A tryptophan on one strand of the target lay at the heart of this site, approached by both a loop and a helix of the binder. The target was the ASCH domain of mouse Activating signal cointegrator 1, and the binder was an 89-residue minibinder that also paired its own strand with the target's backbone. All structures and outcomes here were computed, and none was checked by experiment.

Target sequence: LSMHQPWASLLVRGIKRVEGRSWYTPHRGRLWIAATGKRPSPQEVSELQATYRLLRGKDVEFPNDYPSGCLLGCVDLIDCLSQKQFQEQFPDISQ

Starting binder: GRVELFPPGADAALIVRSRPDGEFLEERNRMLRRLRRGDRALYRRISGQFAELIRRMDEEGYRDPEAQVRLNAMMDRLMDELEREVRAL

This is the structural model for those sequences.
Amino acid sequence: LSMHQPWASLLVRGIKRVEGRSWYTPHRGRLWIAATGKRPSPQEVSELQATYRLLRGKDVEFPNDYPSGCLLGCVDLIDCLSQKQFQEQFPDISQ
Amino acid sequence: GRVELFPPGADAALIVRSRPDGEFLEERNRMLRRLRRGDRALYRRISGQFAELIRRMDEEGYRDPEAQVRLNAMMDRLMDELEREVRAL
Repeated sequence: LSMHQPWASLLVRGIKRVEGRSWYTPHRGRLWIAATGKRPSPQEVSELQATYRLLRGKDVEFPNDYPSGCLLGCVDLIDCLSQKQFQEQFPDISQ
Repeated sequence: GRVELFPPGADAALIVRSRPDGEFLEERNRMLRRLRRGDRALYRRISGQFAELIRRMDEEGYRDPEAQVRLNAMMDRLMDELEREVRAL
């Protein structure tokens, strides 16, 4: 799975747990993650880290760098959900 | 469970879990360095295959879920080949 940084490294590290695509896949299990050649700006990195700090808590440990144009590693692909299916599994707590 | 957000503008959400040994760029690079010392021609071929697969994952796999599955399987095989070749040095 090809992804832009800094999202690619956050996914491999388990900080990011949901990735959006315009397609469905039946694949499950090991999924290789490669970073595109696009280098993130310091501002993009800072803003995304702030977002995930809110989602994961202030003690989250971010990667030291965000290398581009390389194979980063792999994750487990657990499921592939539509918006409706996602809402059923991850309901809005405020509702 | 924690609240997760459906990705804006997406049709599908890929739900993932980190793997204990999932971050292994250092291990792959270590294996490639060993290969380079032992067989430079084979190192160049395998390194070129990694670069080509990474390019194809971006160009073909991004838009086509069937291509993504095939390219993911090709990466599995290339990693297995690297491990075998390093072991045989």

The first step was G1N/R2I/G61A/D76T. Binder G1 had no stable partner, R2 sat near the like charges of target R17 and R56, G61 grazed target W23, and D76 salt-bridged target R30 and hydrogen-bonded to target W32. The variant brought no predicted gain or loss and was set aside. I2 packed against target L55 and R56, while T76 kept only the hydrogen bond. Relief of repulsion may have been offset by lost salt bridges, including binder E4's to target R56.

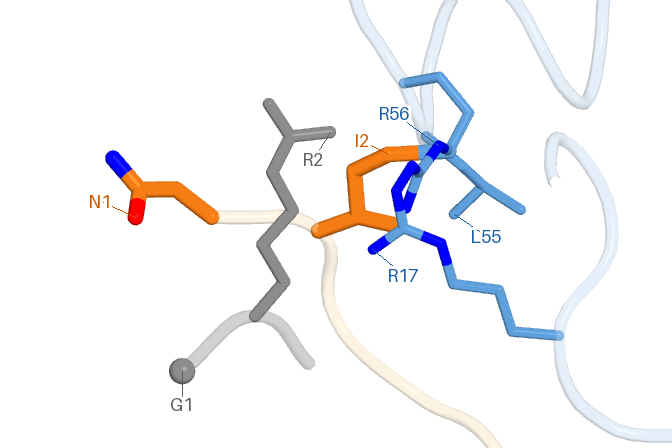
R2I and G1N near target R17, L55 and R56, with old side chains gray, new ones orange and target residues blue. Throughout, dashed lines are the polar contacts of just the one model drawn; a bond that most other predictions lack is treated as absent in the text.

In S18P/L25H/D76T, the same aspartate changed along with S18, which skimmed target V12 to G14, and L25, loosely beside target P67 and C70 to L72. The model suggested slightly enhanced recognition, and this became the parent sequence. P18 settled against target G14, while H25 packed on target P67, C70 and L72 and paired with the L72 backbone. Closer seating of this segment plausibly helped, though no change was isolated.

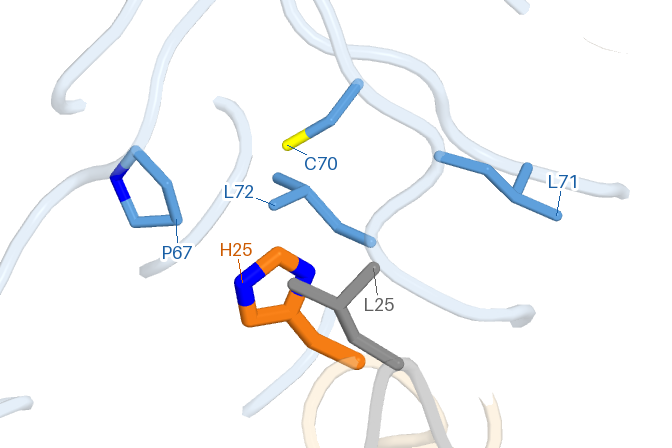
L25H beside target P67, C70, L71 and L72.

Next came A12Q/F50D/Q68Y. Binder A12 paired with target R21 and touched Y24, F50 rested on target L71, and Q68 on target L1. Computed against the parent sequence, the outcome was negative for binding. Q12 and Y68 both reached target W23, but D50 hardly met target L71. A carboxylate beside that leucine was a likely cost, although the bulkier newcomers may have contributed.

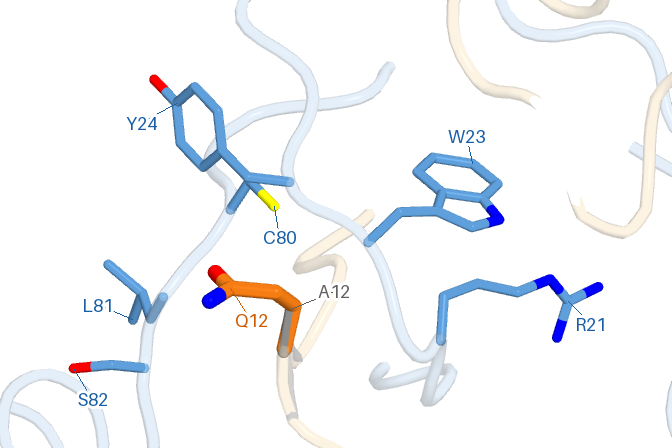
A12Q among target R21, W23, Y24 and C80.

G1N/F24V altered the free terminal glycine and a phenylalanine lying on target W32, G73 and C74. This binder was predicted to outperform the parent sequence and replaced it. V24 kept the backbone bond to target L72 and the packing on W32 and G73, exchanging C74 for L71. N1 only brushed the target, so a better fit of the compact valine seemed the likelier explanation, though it was never tested alone.

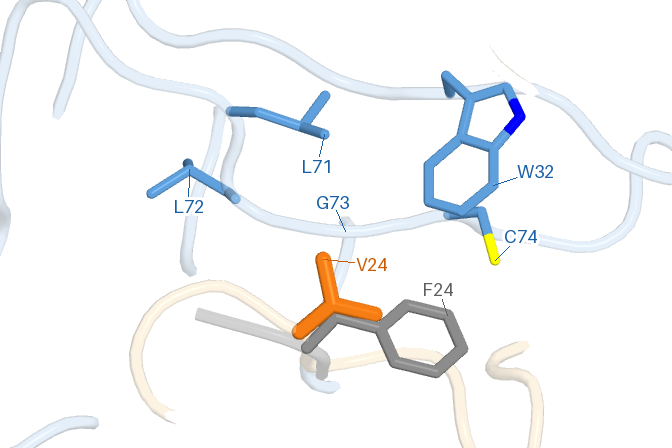
F24V against target W32 and L71 to C74.

R19L/V24L/M79Y followed. Binder R19 salt-bridged target D76 near the like charge of target R30, while V24 and M79 both touched target W32 and L71. The variant came out even in predicted binding and was not kept. L19 still lay along target C74 to D76, having shed an attraction and a repulsion that perhaps cancelled. L24 and Y79 held target W32 but released L71.

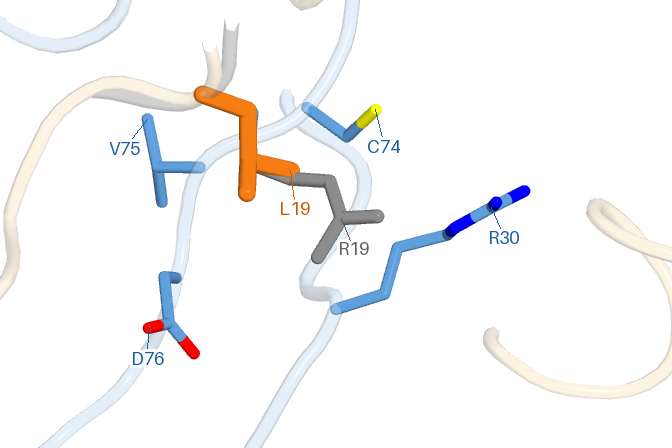
R19L beside target R30, C74, V75 and D76.

Before R2I/Q68M, binder R2 bonded to the backbone of target L54 and leaned on L55, and Q68 only skimmed target L1 and L31. Modelling indicated no effect on recognition, so the parent sequence stayed. I2 moved onto target V18, F86, F90 and I93, and M68 onto target L1, W23 and L31. Binder E4 left both phenylalanines, suggesting that the terminus had mostly traded contacts.

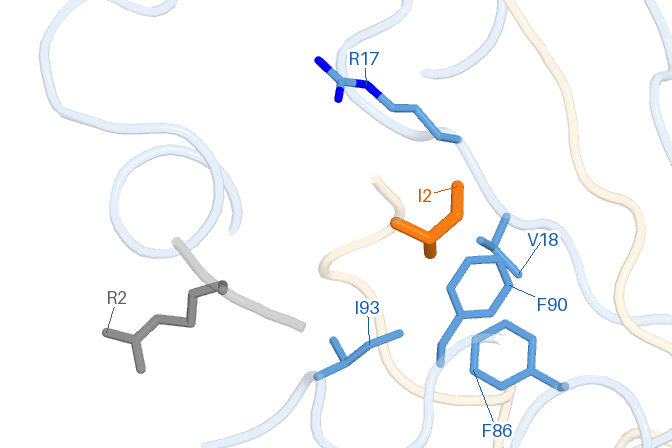
R2I near target V18, F86, F90 and I93, with the old binder overlaid on the new pose.

R2I/R63D/M79I replaced that arginine again, along with R63, at the fringe of target W23, and M79, on target W32 and L71. The computed outcome was flat, and nothing was carried forward. I2 now lay on target F90, P91 and D92, D63 stayed peripheral, and I79 kept the methionine's partners. The isoleucine's shifting placement suggested a loosely anchored terminus.

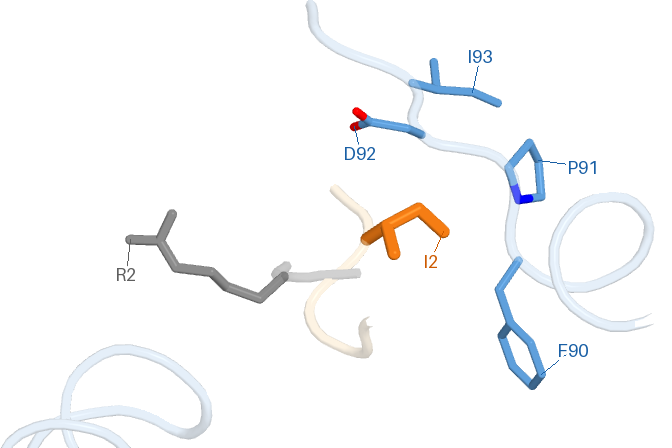
R2I near target F90 to I93, with the old binder overlaid on the new pose.

R2I/L5P/G61A/M79I revisited R2 and M79, adding L5, which grazed target V18 and F86, and G61, which grazed target W23. This binder matched the parent sequence in predicted binding and was set aside. I2 packed on target R17, V18, F90 and I93, while P5 and A61 remained marginal. Binder E4 gained target K16 but lost R56, F86 and F90, probably another even exchange.

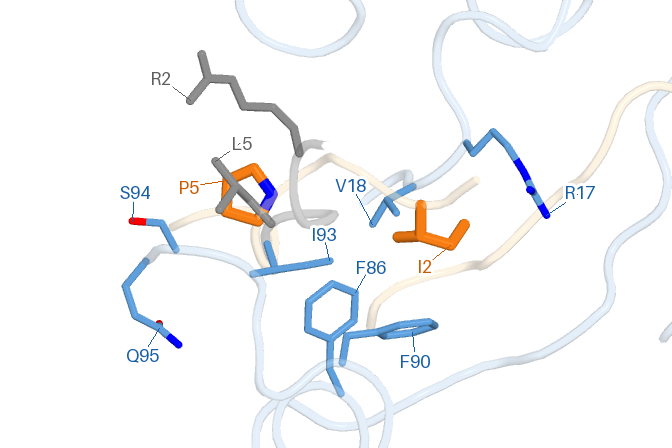
R2I and L5P near target V18, F86, F90 and I93, with the old binder overlaid on the new pose.

R2F/F6H/L14Y reached into the strand. Binder R2 lay by target L55, F6 on target S82, Q83 and F86, and L14 among target L1, E19, R21, W23, L77 and C80. The variant was predicted to bind slightly worse and was dropped. F2 made little contact, H6 shifted toward target F90 and S94, and Y14 bonded to the backbone of target W23. Binder D11 and A12 lost their hold on target Y24, so the strand may have been disturbed.

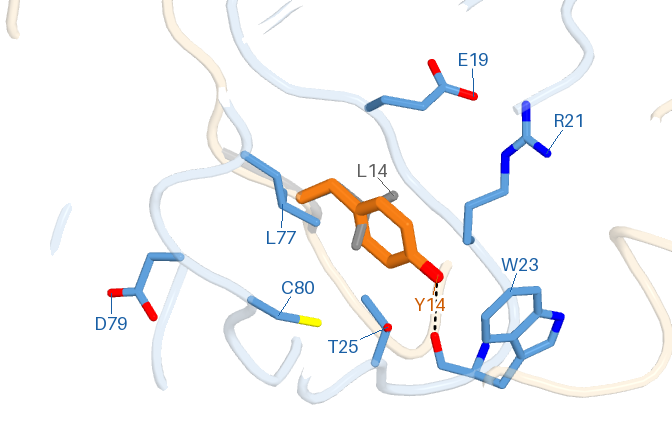
L14Y among target E19, R21, W23, T25, L77 and C80.

R2S/T76N changed the arginine beside target L54 and L55 and the threonine bonded to target W32. The model suggested unchanged recognition, and the parent sequence stood. S2 scarcely reached the target, but binder N1 took over the arginine's partners and N76 preserved the hydrogen bond, which could explain the tolerance.

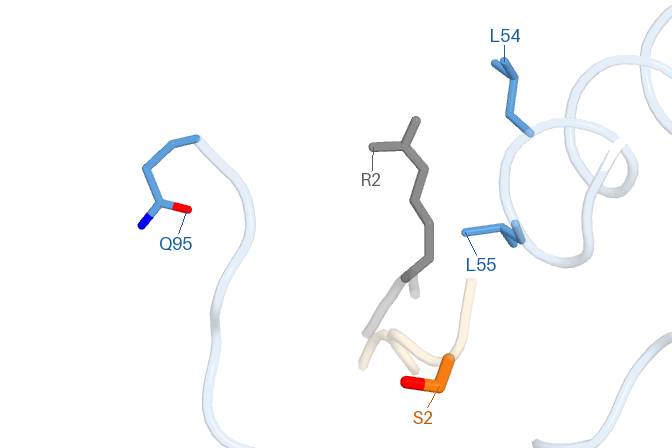
R2S near target L54, L55 and Q95.

In D11H/L14F/I15V/E23F, binder D11 had paired with target R21, L14 filled its pocket, I15 touched target V18, D79, L81, F86 and F90, and E23 salt-bridged target R13. The computed result was slightly negative for binding. Backbone pairing survived and F14 added target T25, but V15 lost packing on target V18, D79 and F86, and F23 could not form the salt bridge. Either loss, or crowding at binder position 14, might have been responsible.

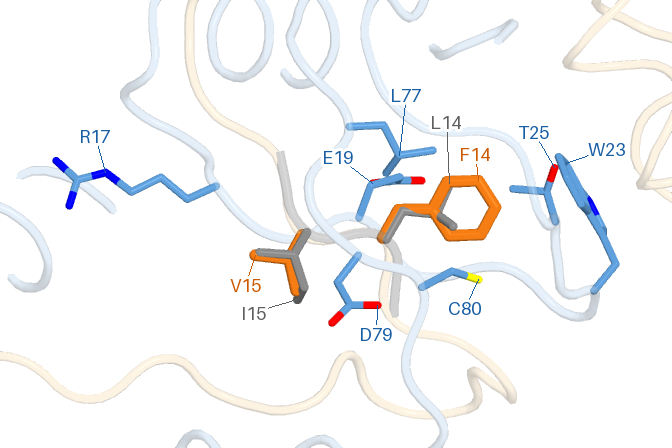
L14F and I15V among target E19, W23, T25, L77, D79 and C80.

N1H/I15Y/V24Q/M57Q changed the nearly free N1, the well-packed I15, V24 on target W32, L71 and G73, and M57 on target L1, W32 and A34. In the prediction this binder equalled the parent sequence, which was retained. Y15 packed on target R17, I78 and F90, Q24 held target W32, and Q57 bonded to the backbone of target L1. Intact backbone pairing perhaps cushioned the loss of hydrophobic contact.

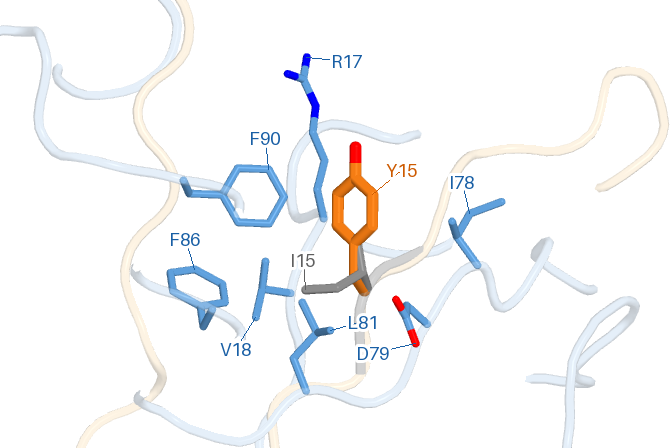
I15Y among target R17, V18, I78, F86 and F90.

R2I/L5P/R63D/Q68M regrouped earlier changes. Binder R2 lay against target L55, while L5, R63 and Q68 just reached target V18, W23 and L31, respectively. The variant was a keeper, predicted to bind slightly better. I2 packed on target R17, V18, F90 and I93, M68 packed on target W23 and L31, and P5 and D63 stayed peripheral. Each change had appeared in a neutral step, so small effects may have added up.

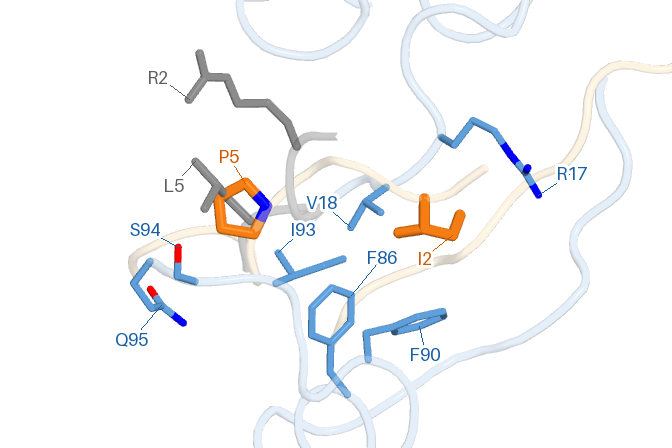
R2I and L5P near target R17, V18, F90 and I93, with the old binder overlaid on the new pose.

On this new parent sequence, L14N/F50L replaced the pocket leucine and the phenylalanine on target L71. Modelled recognition was unaffected, and neither change was kept. N14 packed only on target E19 and L77 but added a hydrogen bond to the E19 backbone, possibly in compensation. L50 still offered target L71 a nonpolar partner, as aspartate had not.

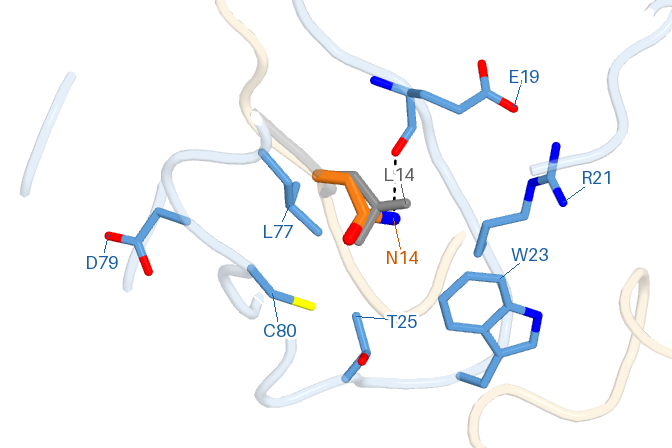
L14N among target E19, R21, W23, L77 and C80.

Then came G22I/E23F/R28W/M57Y. Binder G22 paired with the backbone of target C74, E23 salt-bridged target R13, R28 lay on target L71, and M57 on target L1, W32 and A34. Computed binding fell below that of the parent sequence. I22 and F23 moved onto target W32, binder V24 lost that contact, W28 had no lasting partner, and Y57 also left the tryptophan. Losing the flexible glycine may have forced the loop to rearrange, though the changes could not be separated.

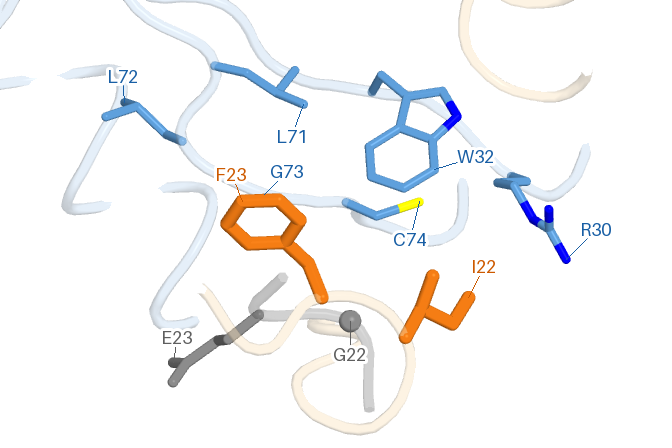
E23F and G22I near target W32 and L71 to C74, with the old binder overlaid on the new pose.

I2R/P65A exchanged the isoleucine on target R17, V18, F90 and I93 and the proline on target W23. This binder was predicted to match the parent sequence and was not adopted. R2 bonded to the backbone of target L55 and R56, and A65 still touched target W23. Binder V3 moved onto target F86 and F90, apparently standing in for the isoleucine.

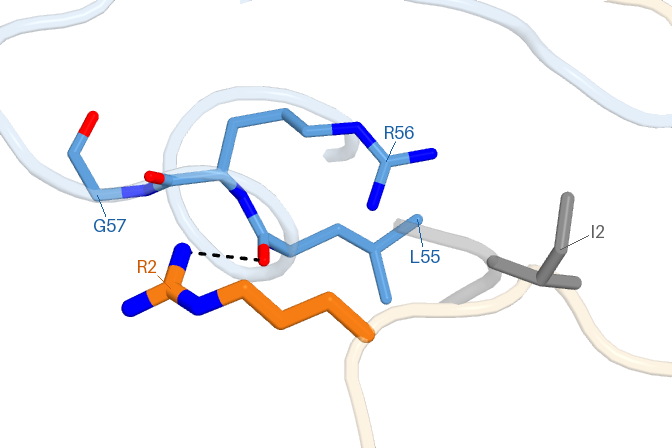
I2R near target L55, R56 and G57, with the old binder overlaid on the new pose.

In R17G/D58T, binder R17 had salt-bridged target D76 and packed on I78, and binder D58 had hydrogen-bonded to target S2. The variant showed neither gain nor loss in predicted binding. G17 kept the backbone pairing with target D76 and T58 kept the bond to target S2, suggesting that the arginine side chain was dispensable.

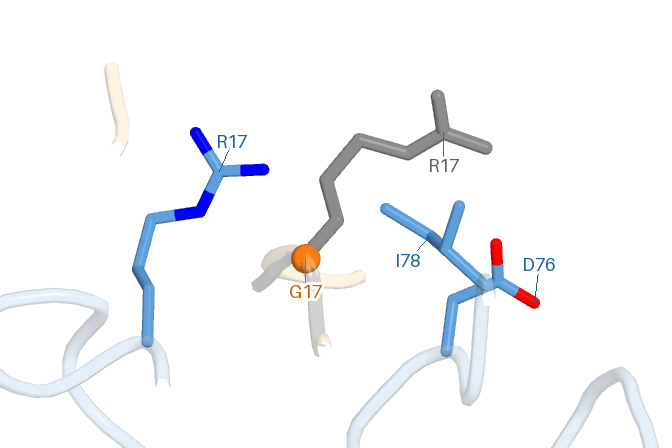
Binder R17G near target R17, D76 and I78.

The best design overall came from the R2I/L5P/R63D/Q68M step and also carried S18P/L25H/D76T and G1N/F24V. It ranked far above the start in predicted binding, with a confidently modelled interface.

Final binder: NIVEPFPPGADAALIVRPRPDGEVHEERNRMLRRLRRGDRALYRRISGQFAELIRRMDEEGYDDPEAMVRLNAMMTRLMDELEREVRAL

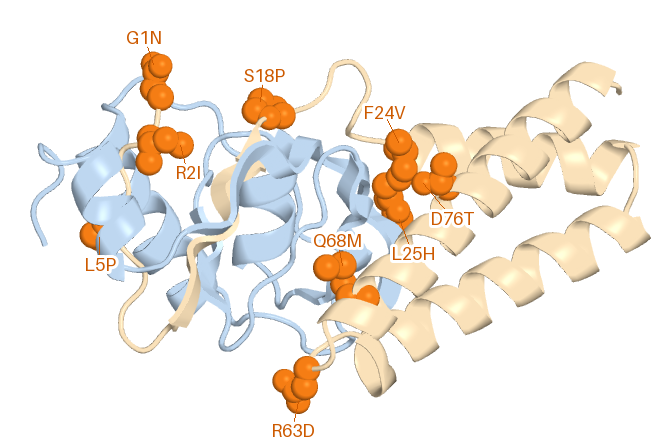
The final complex, with the target pale blue, the binder pale orange and side chains that differ from the start as orange spheres.

Against this target, the predictions favored a binder built on backbone pairing, with binder residues 11 to 17 running between target R17 to R21 and D76 to L81, and binder G22, V24 and H25 bonding to target C74 and L72. Along the strand they favored aliphatic side chains at binder positions 14 to 16, although asparagine at 14 and tyrosine at 15 were tolerated. Around target W32 and L71, the preferred design placed a compact valine at 24, nonpolar residues at 50, 54, 57, 75 and 79, and a small hydrogen-bonding side chain at 76. Methionine at 68 covered target W23 and L31, while the binder's amino terminus accepted varied chemistry. The changes to avoid, each seen only alongside others in variants with weaker predicted binding, were an aromatic ring at 14, a carboxylate at 50, bulk in place of G22, and phenylalanine in place of the E23 that salt-bridged target R13.